The target is a DUF2378 family protein from Archangium, or possibly one domain of it, and the binder is a nanobody (VHH). Every structure and binding outcome described here is computed rather than measured.

Target sequence: MPPPREPLVYDVTVEAMFSRALKGRLSPRLKTRVKEAGIDLDAKLKPSYPREVWLRTMRLVVADLYQGVPEERAWFELGERMVDSFSETLMGPAIVGILKLLGPKRALGRMSQTFQHANNYMQSKLEELGPGRFMLWVNEVGISPHFIAGTVSATLRISGATNPRVELSEFDGHQCTYAIFF

Starting nanobody sequence: QVQLQESGGGLVQAGGSLRLSCAASGRTFSILAMGWFRQAPGKEREFVAAILWLLGSTYDADSVKGRFAISRDNAKNTVYLQMNSLKPEDTAVYYCAAGEDVYYLGSERMYDYWGQGTQVTVSS

In silico complex, binder last:
């Protein structure tokens, strides 16, 4: 395994969050706070941003938009929103159609590739334990293990799972193992 | 695992047309999207058009909208780029790309496989 590089989050991830997931929810004040934290949402995005810049902006988002919501729930709902917001784009219905054709098992099996397209530091491994029972290990959750759980839960639902459950099995502050049922 | 072979490039007069082809071979069942990118000398590679393989939905860059059309032939595992009303500014190496993901179709980061490129030159 090569040594880790500087952790980066790619422009496509920033755009997905701020231009799609949070469309219509970004006050001028929040935009200013995010700019001060290192991401200028009114300019052309850089190709990537340091993970620490991304983490600071995400904490600002949760603090502003999820006041009064328990933190773990806020992160989970934001993770779900990041995935669900793709259905609201011009290409969204086609993307959802493809995910339904794949089904939840194959959509889950592609999550490692999806993480690698979003940033340069996440890796995951999936183990099937039985019909509809999986363990997903993630080496670095970045923001919150609940944010990742929300993205996984929404992906399963969009791909056809009727009542997916994504539960934290182990978490050490960086690595997280999820127990997944559907 | 997936190999992409472009063809159809060449020299054409401004206002003319060209049709590029890209044949995919190998483990093509995993491909969910295909696209075209181009790179002019001294410029960054830019998105031109993409197609969702299974459903045929397309997405075009603003700079080519109305002039270029991406299409597919499922039986041949081939995608096409029809280029009409060509301008000198369209001169570039055109790359075919294929990806196993469907998010962010306009970003080259989402494409896992790339062809070697085919030169298109539009004379004034």
């Amino acid at each position: 395994m090569p040594p880790p590089r500087e952790p980066l989050v790619y422009d496509v991830t920033v755009e997905a969050m701020f231009s799609r997931a949070l469309k219509g929810r970004l006050s001028p004040r929040l935009k200013t706070r995010v700019k001060e934290a290192g991401i200028d949402l009114d300019a052309k995005l850089k190709p990537s941003y340091p993970r620490e810049v991304w983490l600071r902006t995400m904490r600002l988002v949760v603090a502003d938009l999820y006041q009064g919501v328990p933190e773990e729930r806020a992160w989970f709902e934001l993770g779900e929103r990041m995935v669900d917001s793709f259905s609201e784009t011009l290409m969204g219905p086609a993307i959802v159609g493809i995910l339904k054709l794949l089904g939840p098992k194959r959509a889950l099996g592609r999550m490692s590739q999806t993480f690698q397209h979003a940033n340069n530091y996440m890796q995951s491994k999936l183990e099937e334990l039985g019909p509809g029972r999986f363990m997903l290990w993630v080496n670095e959750v970045g923001i919150s293990p609940h944010f990742i759980a929300g993205t996984v839960s929404a992906t399963l639902r969009i791909s056809g799972a009727t009542n997916p459950r994504v539960e934290l099995s182990e978490f050490d502050g960086h690595q997280c193992t999820y127990a997944i049922f559907f | 695992q997936v190999q992409l072979q472009e063809s159809g490039g060449g020299l054409v007069q401004a206002g003319g047309s060209l049709r590029l082809s890209c044949a995919a071979s190998g483990r093509t069942f995993s491909i969910l999207a295909m696209g075209w990118f181009r790179q002019a000398p001294g410029k960054e590679r830019e998105f031109v058009a993409a197609i969702l393989w299974l459903l045929g939905s397309t997405y075009d860059a603003d700079s080519v909208k109305g002039r270029f059309a991406i299409s597919r032939d499922n039986a041949k595992n081939t995608v096409y780029l029809q280029m009409n009303s060509l301008k000198p500014e369209d001169t570039a190496v055109y790359y075919c790309a294929a990806g196993e993901d469907v998010y962010y179709l306009g970003s080259e980061r989402m494409y896992d496989y790339w062809g070697q490129g085919t030169q298109v030159t539009v004379s004034s």

The site is largely helical. Target residues M91, A94, I95, I98, L101 and L102 form a hydrophobic surface, V12 and F86 offer further nonpolar contact, and R110, Q113, T114 and H117 supply polar groups. Nanobody residues are numbered sequentially along the chain. Each trial makes one or more swaps in the incumbent, the best design up to that point.

In the first trial, Y104F is predicted to bind better than the starting design. This CDR3 tyrosine lies against target V12, A16, R20 and F86, and phenylalanine keeps the contacts with V12 and A16. Removing the hydroxyl plausibly lowers the cost of burying the ring among nonpolar groups. The variant becomes the incumbent.

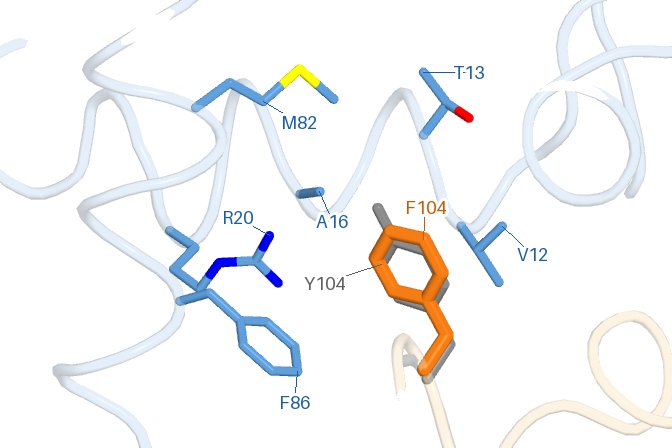
Y104F near target V12, A16, R20 and F86, with the old side chain in gray, the new one in orange and target residues in blue. These views use one predicted model apiece and draw its polar contacts as dashes; the text follows the consensus of the predictions, so the two can differ.

Against the incumbent, the L54Y+D112T variant loses on predicted affinity. In CDR2, position 54 trades contact with target I98 for contact with L101, while in CDR3 the threonine gives up the aspartate's hydrogen bond to target H117. Either change could be responsible, and neither is kept.

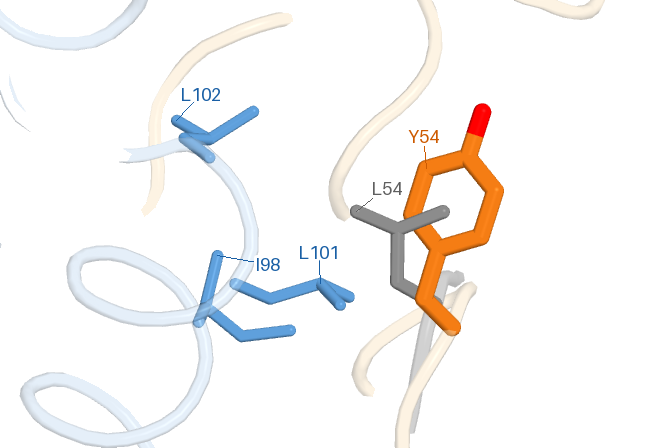
L54Y beside target I98, L101 and L102.

What is modeled next is M110I, and it appears to leave binding essentially unaffected. Both hydrophobic side chains rest against target H117, so this CDR3 position seems to accept either shape. Binder R109 gains a hydrogen bond to the backbone of target P47, without evident benefit. The incumbent stands.

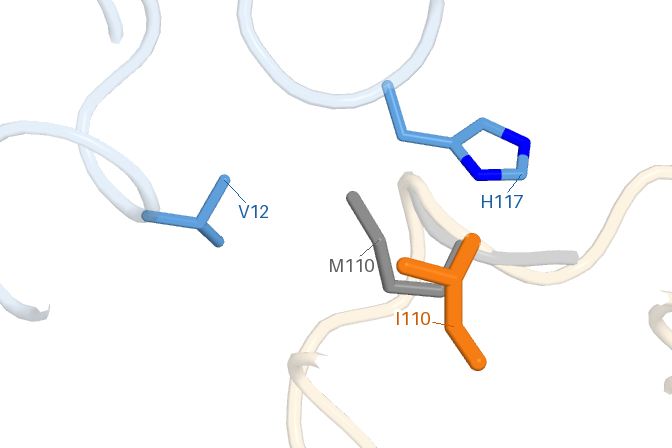
M110I beside target V12 and H117.

L32P+R109T is predicted to be far worse than the incumbent, and no reliable binding mode emerges. In the incumbent, L32 of CDR1 touches target L102 and R110, and R109 of CDR3 lies against target Y10. Proline may distort CDR1, and threonine has much less reach than arginine, but the two effects cannot be separated. Both swaps are dropped.

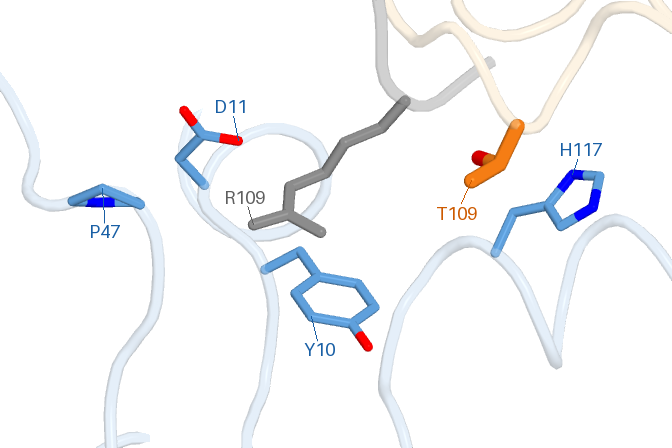
R109T near target Y10, D11 and P47.

Against the incumbent, the L55N+S57G+M110I variant wins on predicted affinity. Binder L55 covers target G97, I98 and L101, whereas asparagine keeps the I98 contact and forms a hydrogen bond to the backbone of A94. Position 57 remains at the margin of the interface, and I110 again meets target H117, with the bond from binder R109 to target P47 reappearing. Since M110I alone made little difference, the gain probably involves the CDR2 pair, perhaps through the new backbone bond. All three swaps are carried forward.

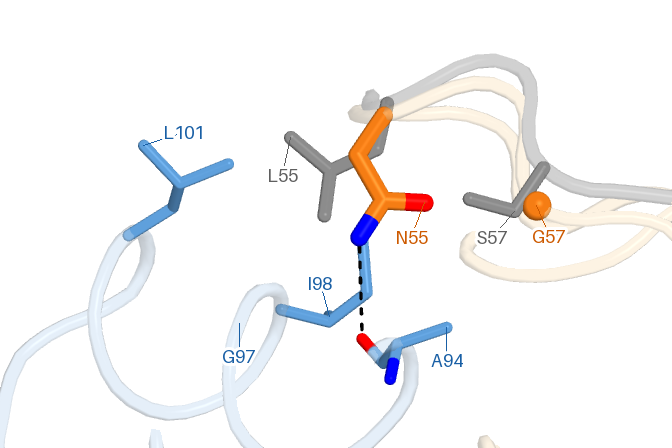
L55N+S57G beside target A94, G97, I98 and L101.

The next trial models R109N+D112Y, which appears to leave binding about the same. Asparagine still touches target Y10 but lacks the arginine's salt bridge to D11 and its bond to P47. Tyrosine at 112 rests on target H117 and hydrogen-bonds to it, where aspartate only grazes it. Elsewhere, binder N55 gains packing against target A94, while binder S30 and L52 lose their contacts with target R110 and I98, respectively. Gains and losses may cancel, and the incumbent is retained.

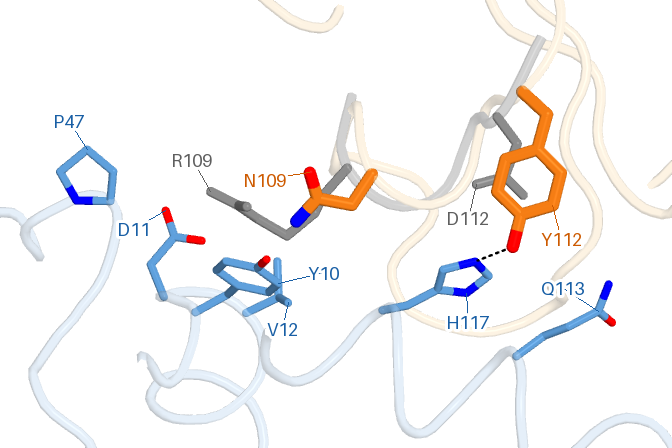
R109N+D112Y near target Y10, D11, P47 and H117.

For F29Y+L52F, the prediction is weaker binding than the incumbent's. Position 29 in CDR1 only brushes target R110 with either ring. In CDR2, L52 contacts target M91, A94, I95 and I98, and phenylalanine keeps all but M91. That loss may matter, although an effect of F29Y on its own loop cannot be excluded. The pair is discarded.

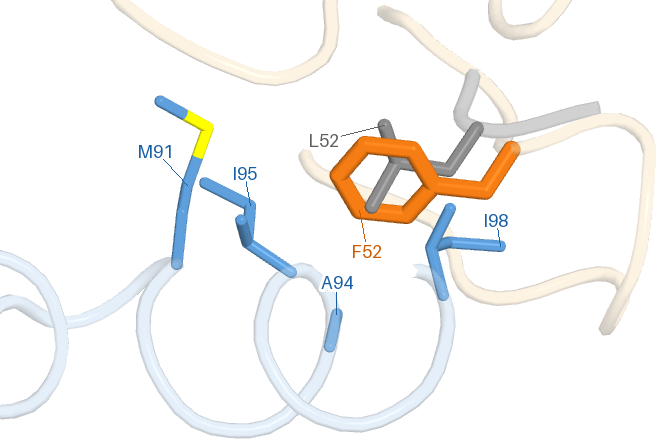
L52F against target M91, A94, I95 and I98.

Against the incumbent, the N55W+Y103I variant loses heavily on predicted affinity, and its placement on the target is uncertain. Tryptophan replaces the small amide that bonds to the backbone of target A94, and isoleucine replaces the CDR3 ring that lies against target F86 and T114. Crowding at one position or poor filling at the other could explain the result. Neither swap is adopted.

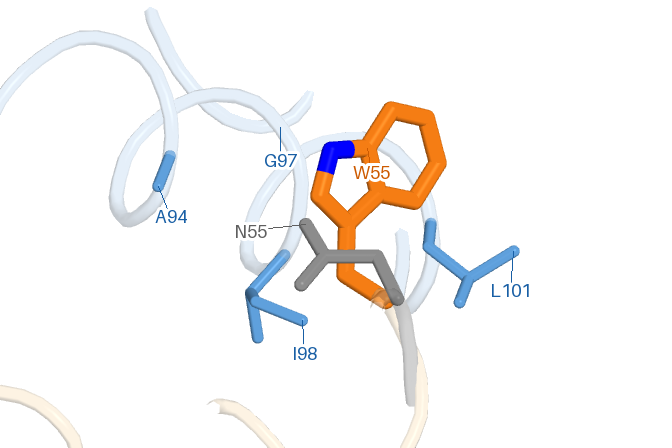
N55W near target A94, G97, I98 and L101.

What is modeled in this case is Y103N+F104P, and it appears to impair binding severely. N103 still reaches target F86 and touches I95 instead of T114, while P104 keeps V12 but loses F86. Binder V102 also leaves target I98, and a new contact between binder R109 and target V12 does not compensate. Removing both rings probably underfills this nonpolar region, and proline may also bend the loop. The incumbent is unchanged.

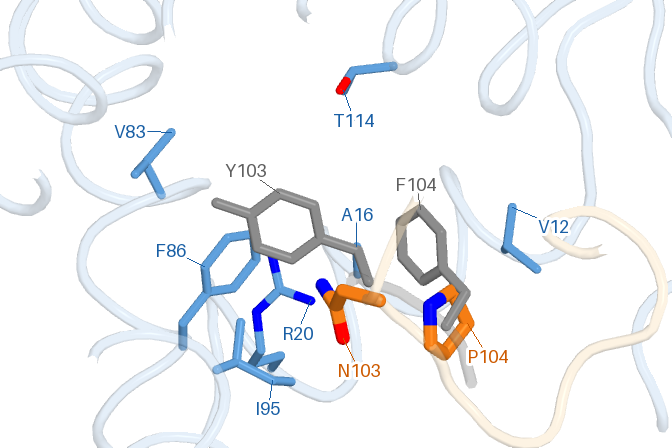
Y103N+F104P near target V12, F86, I95 and T114.

Y103R, set against the incumbent, is predicted to be worse. Arginine touches the same target residues as tyrosine, F86 and T114, but its neighbors suffer: binder D101 loses its hydrogen bond to T114, and binder V102 loses contact with I98. This single swap suggests that the ring helps seat the surrounding loop in a way a flexible, charged chain does not. Tyrosine stays.

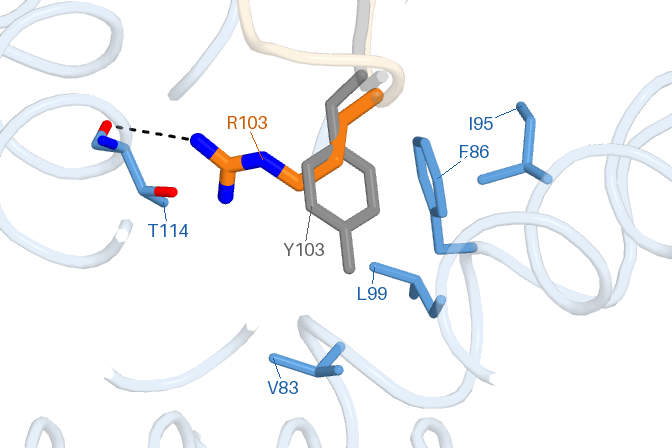
Y103R among target V83, F86, I95 and T114.

Against the incumbent, the L52V+E100L+D101H variant loses by a wide margin on predicted affinity and yields no dependable complex. Valine shortens the side chain spanning target M91 to I98, and leucine replaces a glutamate that lightly touches target R110 and Q113. Histidine displaces the aspartate that hydrogen-bonds to target T114 and H117. Losing those bonds is a plausible cause, though it is not tested alone. All three swaps are rejected.

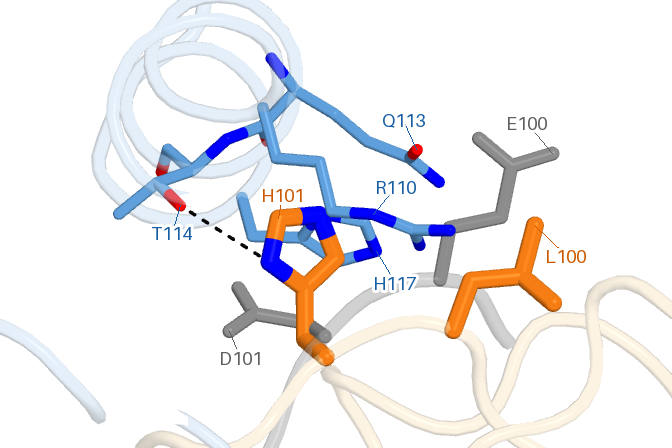
E100L+D101H near target R110, Q113, T114 and H117.

Modeled next is L54H+V102R, which appears to impair binding greatly, again without a trustworthy pose. In the incumbent, binder L54 touches target I98, and binder V102 sits against I95 and I98. The swaps bring polar side chains to this hydrophobic surface, and burying a long, charged arginine would probably be especially costly. Neither is retained.

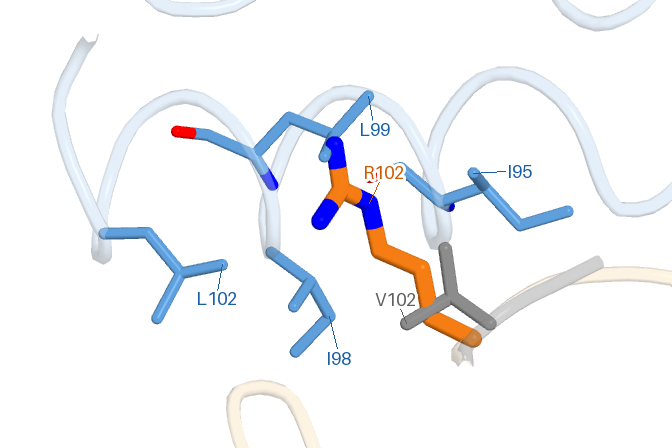
V102R, laid onto the earlier design's pose, near target I95, I98, L99 and L102.

T58A+D112G is predicted to bind better than the incumbent. Position 58 in CDR2 only skims target M91 before and after, and glycine at 112 gives up a marginal contact with target H117. Binder R109 even loses its salt bridge to target D11 and its bond to P47. The contacts do not explain the improvement. The variant becomes the incumbent.

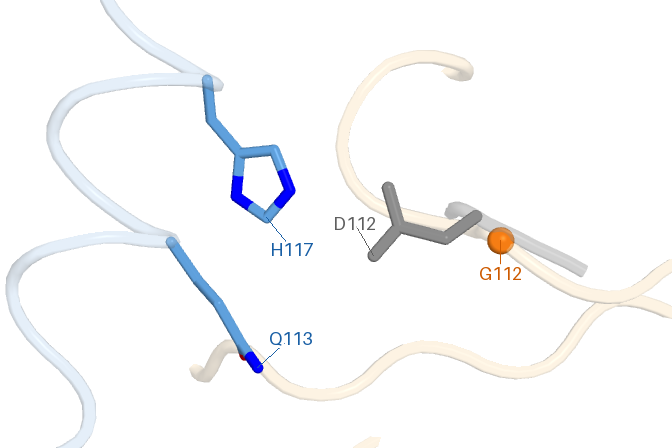
D112G near target Q113 and H117.

Against this incumbent, the L52Y+Y59L variant wins on predicted affinity. Y52 contacts target M91, A94, I95 and I98, as leucine does, and L59 takes over the contact with M91. Moving the ring from one CDR2 position to the other may improve the fit around M91. The poorer result with F29Y+L52F cautions against crediting a ring at 52 alone. Both swaps are carried forward.

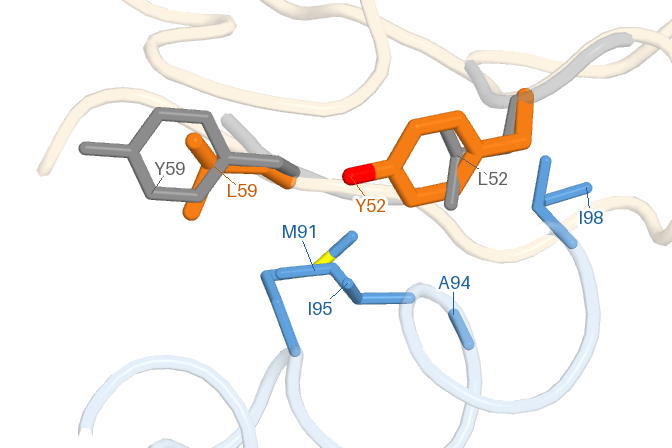
L52Y+Y59L against target M91, A94, I95 and I98.

What is modeled here is Y103A+F104L, and it appears to weaken binding greatly. A103 keeps target F86 but loses T114, and L104 keeps V12 but loses F86 and H117. Binder D101 also loses its packing and hydrogen bond with target T114. Hydrophobicity alone seems insufficient, and the breadth of the rings probably matters. The incumbent stands.

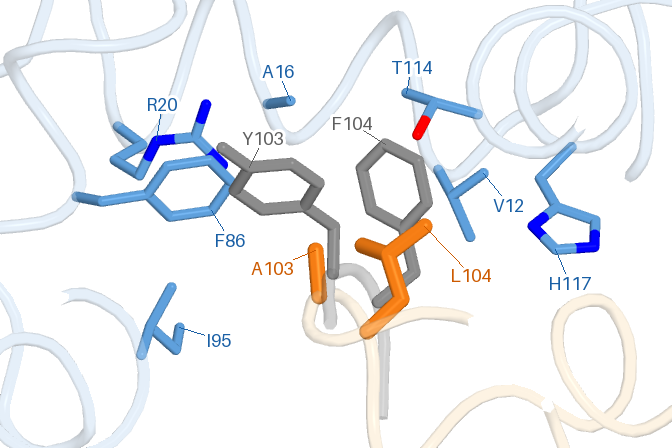
Y103A+F104L near target V12, F86, T114 and H117.

The best design overall therefore carries L52Y+L55N+S57G+T58A+Y59L+Y104F+M110I+D112G. It is predicted to bind far better than the starting nanobody, with a confidently modeled interface.

Final nanobody sequence: QVQLQESGGGLVQAGGSLRLSCAASGRTFSILAMGWFRQAPGKEREFVAAIYWLNGGALDADSVKGRFAISRDNAKNTVYLQMNSLKPEDTAVYYCAAGEDVYFLGSERIYGYWGQGTQVTVSS

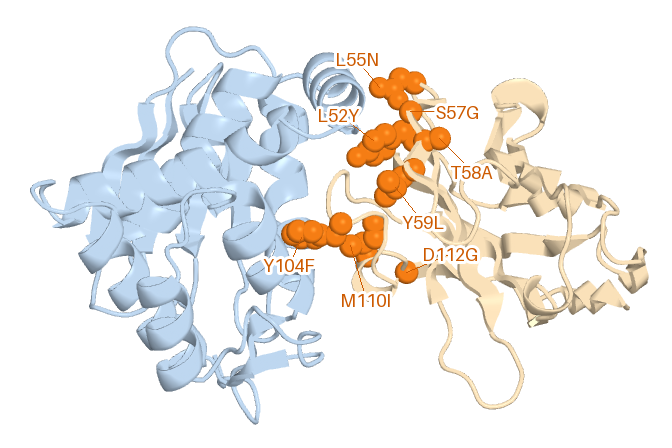
The whole final complex, with the target in pale blue, the binder in pale orange and side chains that differ from the start as orange spheres.

The predictions favor a binder that covers the target's hydrophobic surface closely. Binder Y52 and L59 meet target M91, Y52, L54 and V102 meet I98, and L32 reaches L102, while the amide of N55 bonds to the backbone of target A94. In CDR3, the favored arrangement is an aromatic pair, tyrosine at 103 against target F86 and T114 and phenylalanine at 104 against V12, F86 and H117. Beside them, the short carboxylate of binder D101 bonds to target T114 and H117. Binder positions 109, 110 and 112 appear more tolerant, and the salt bridge to target D11 seems dispensable.

The predictions argue against replacing either of those CDR3 rings with a nonaromatic side chain. On the less certain evidence of combined swaps, they also disfavor charged or polar residues at binder positions 54 and 102, a bulky residue at 55, loss of the aspartate at 101, and proline at 32 or 104.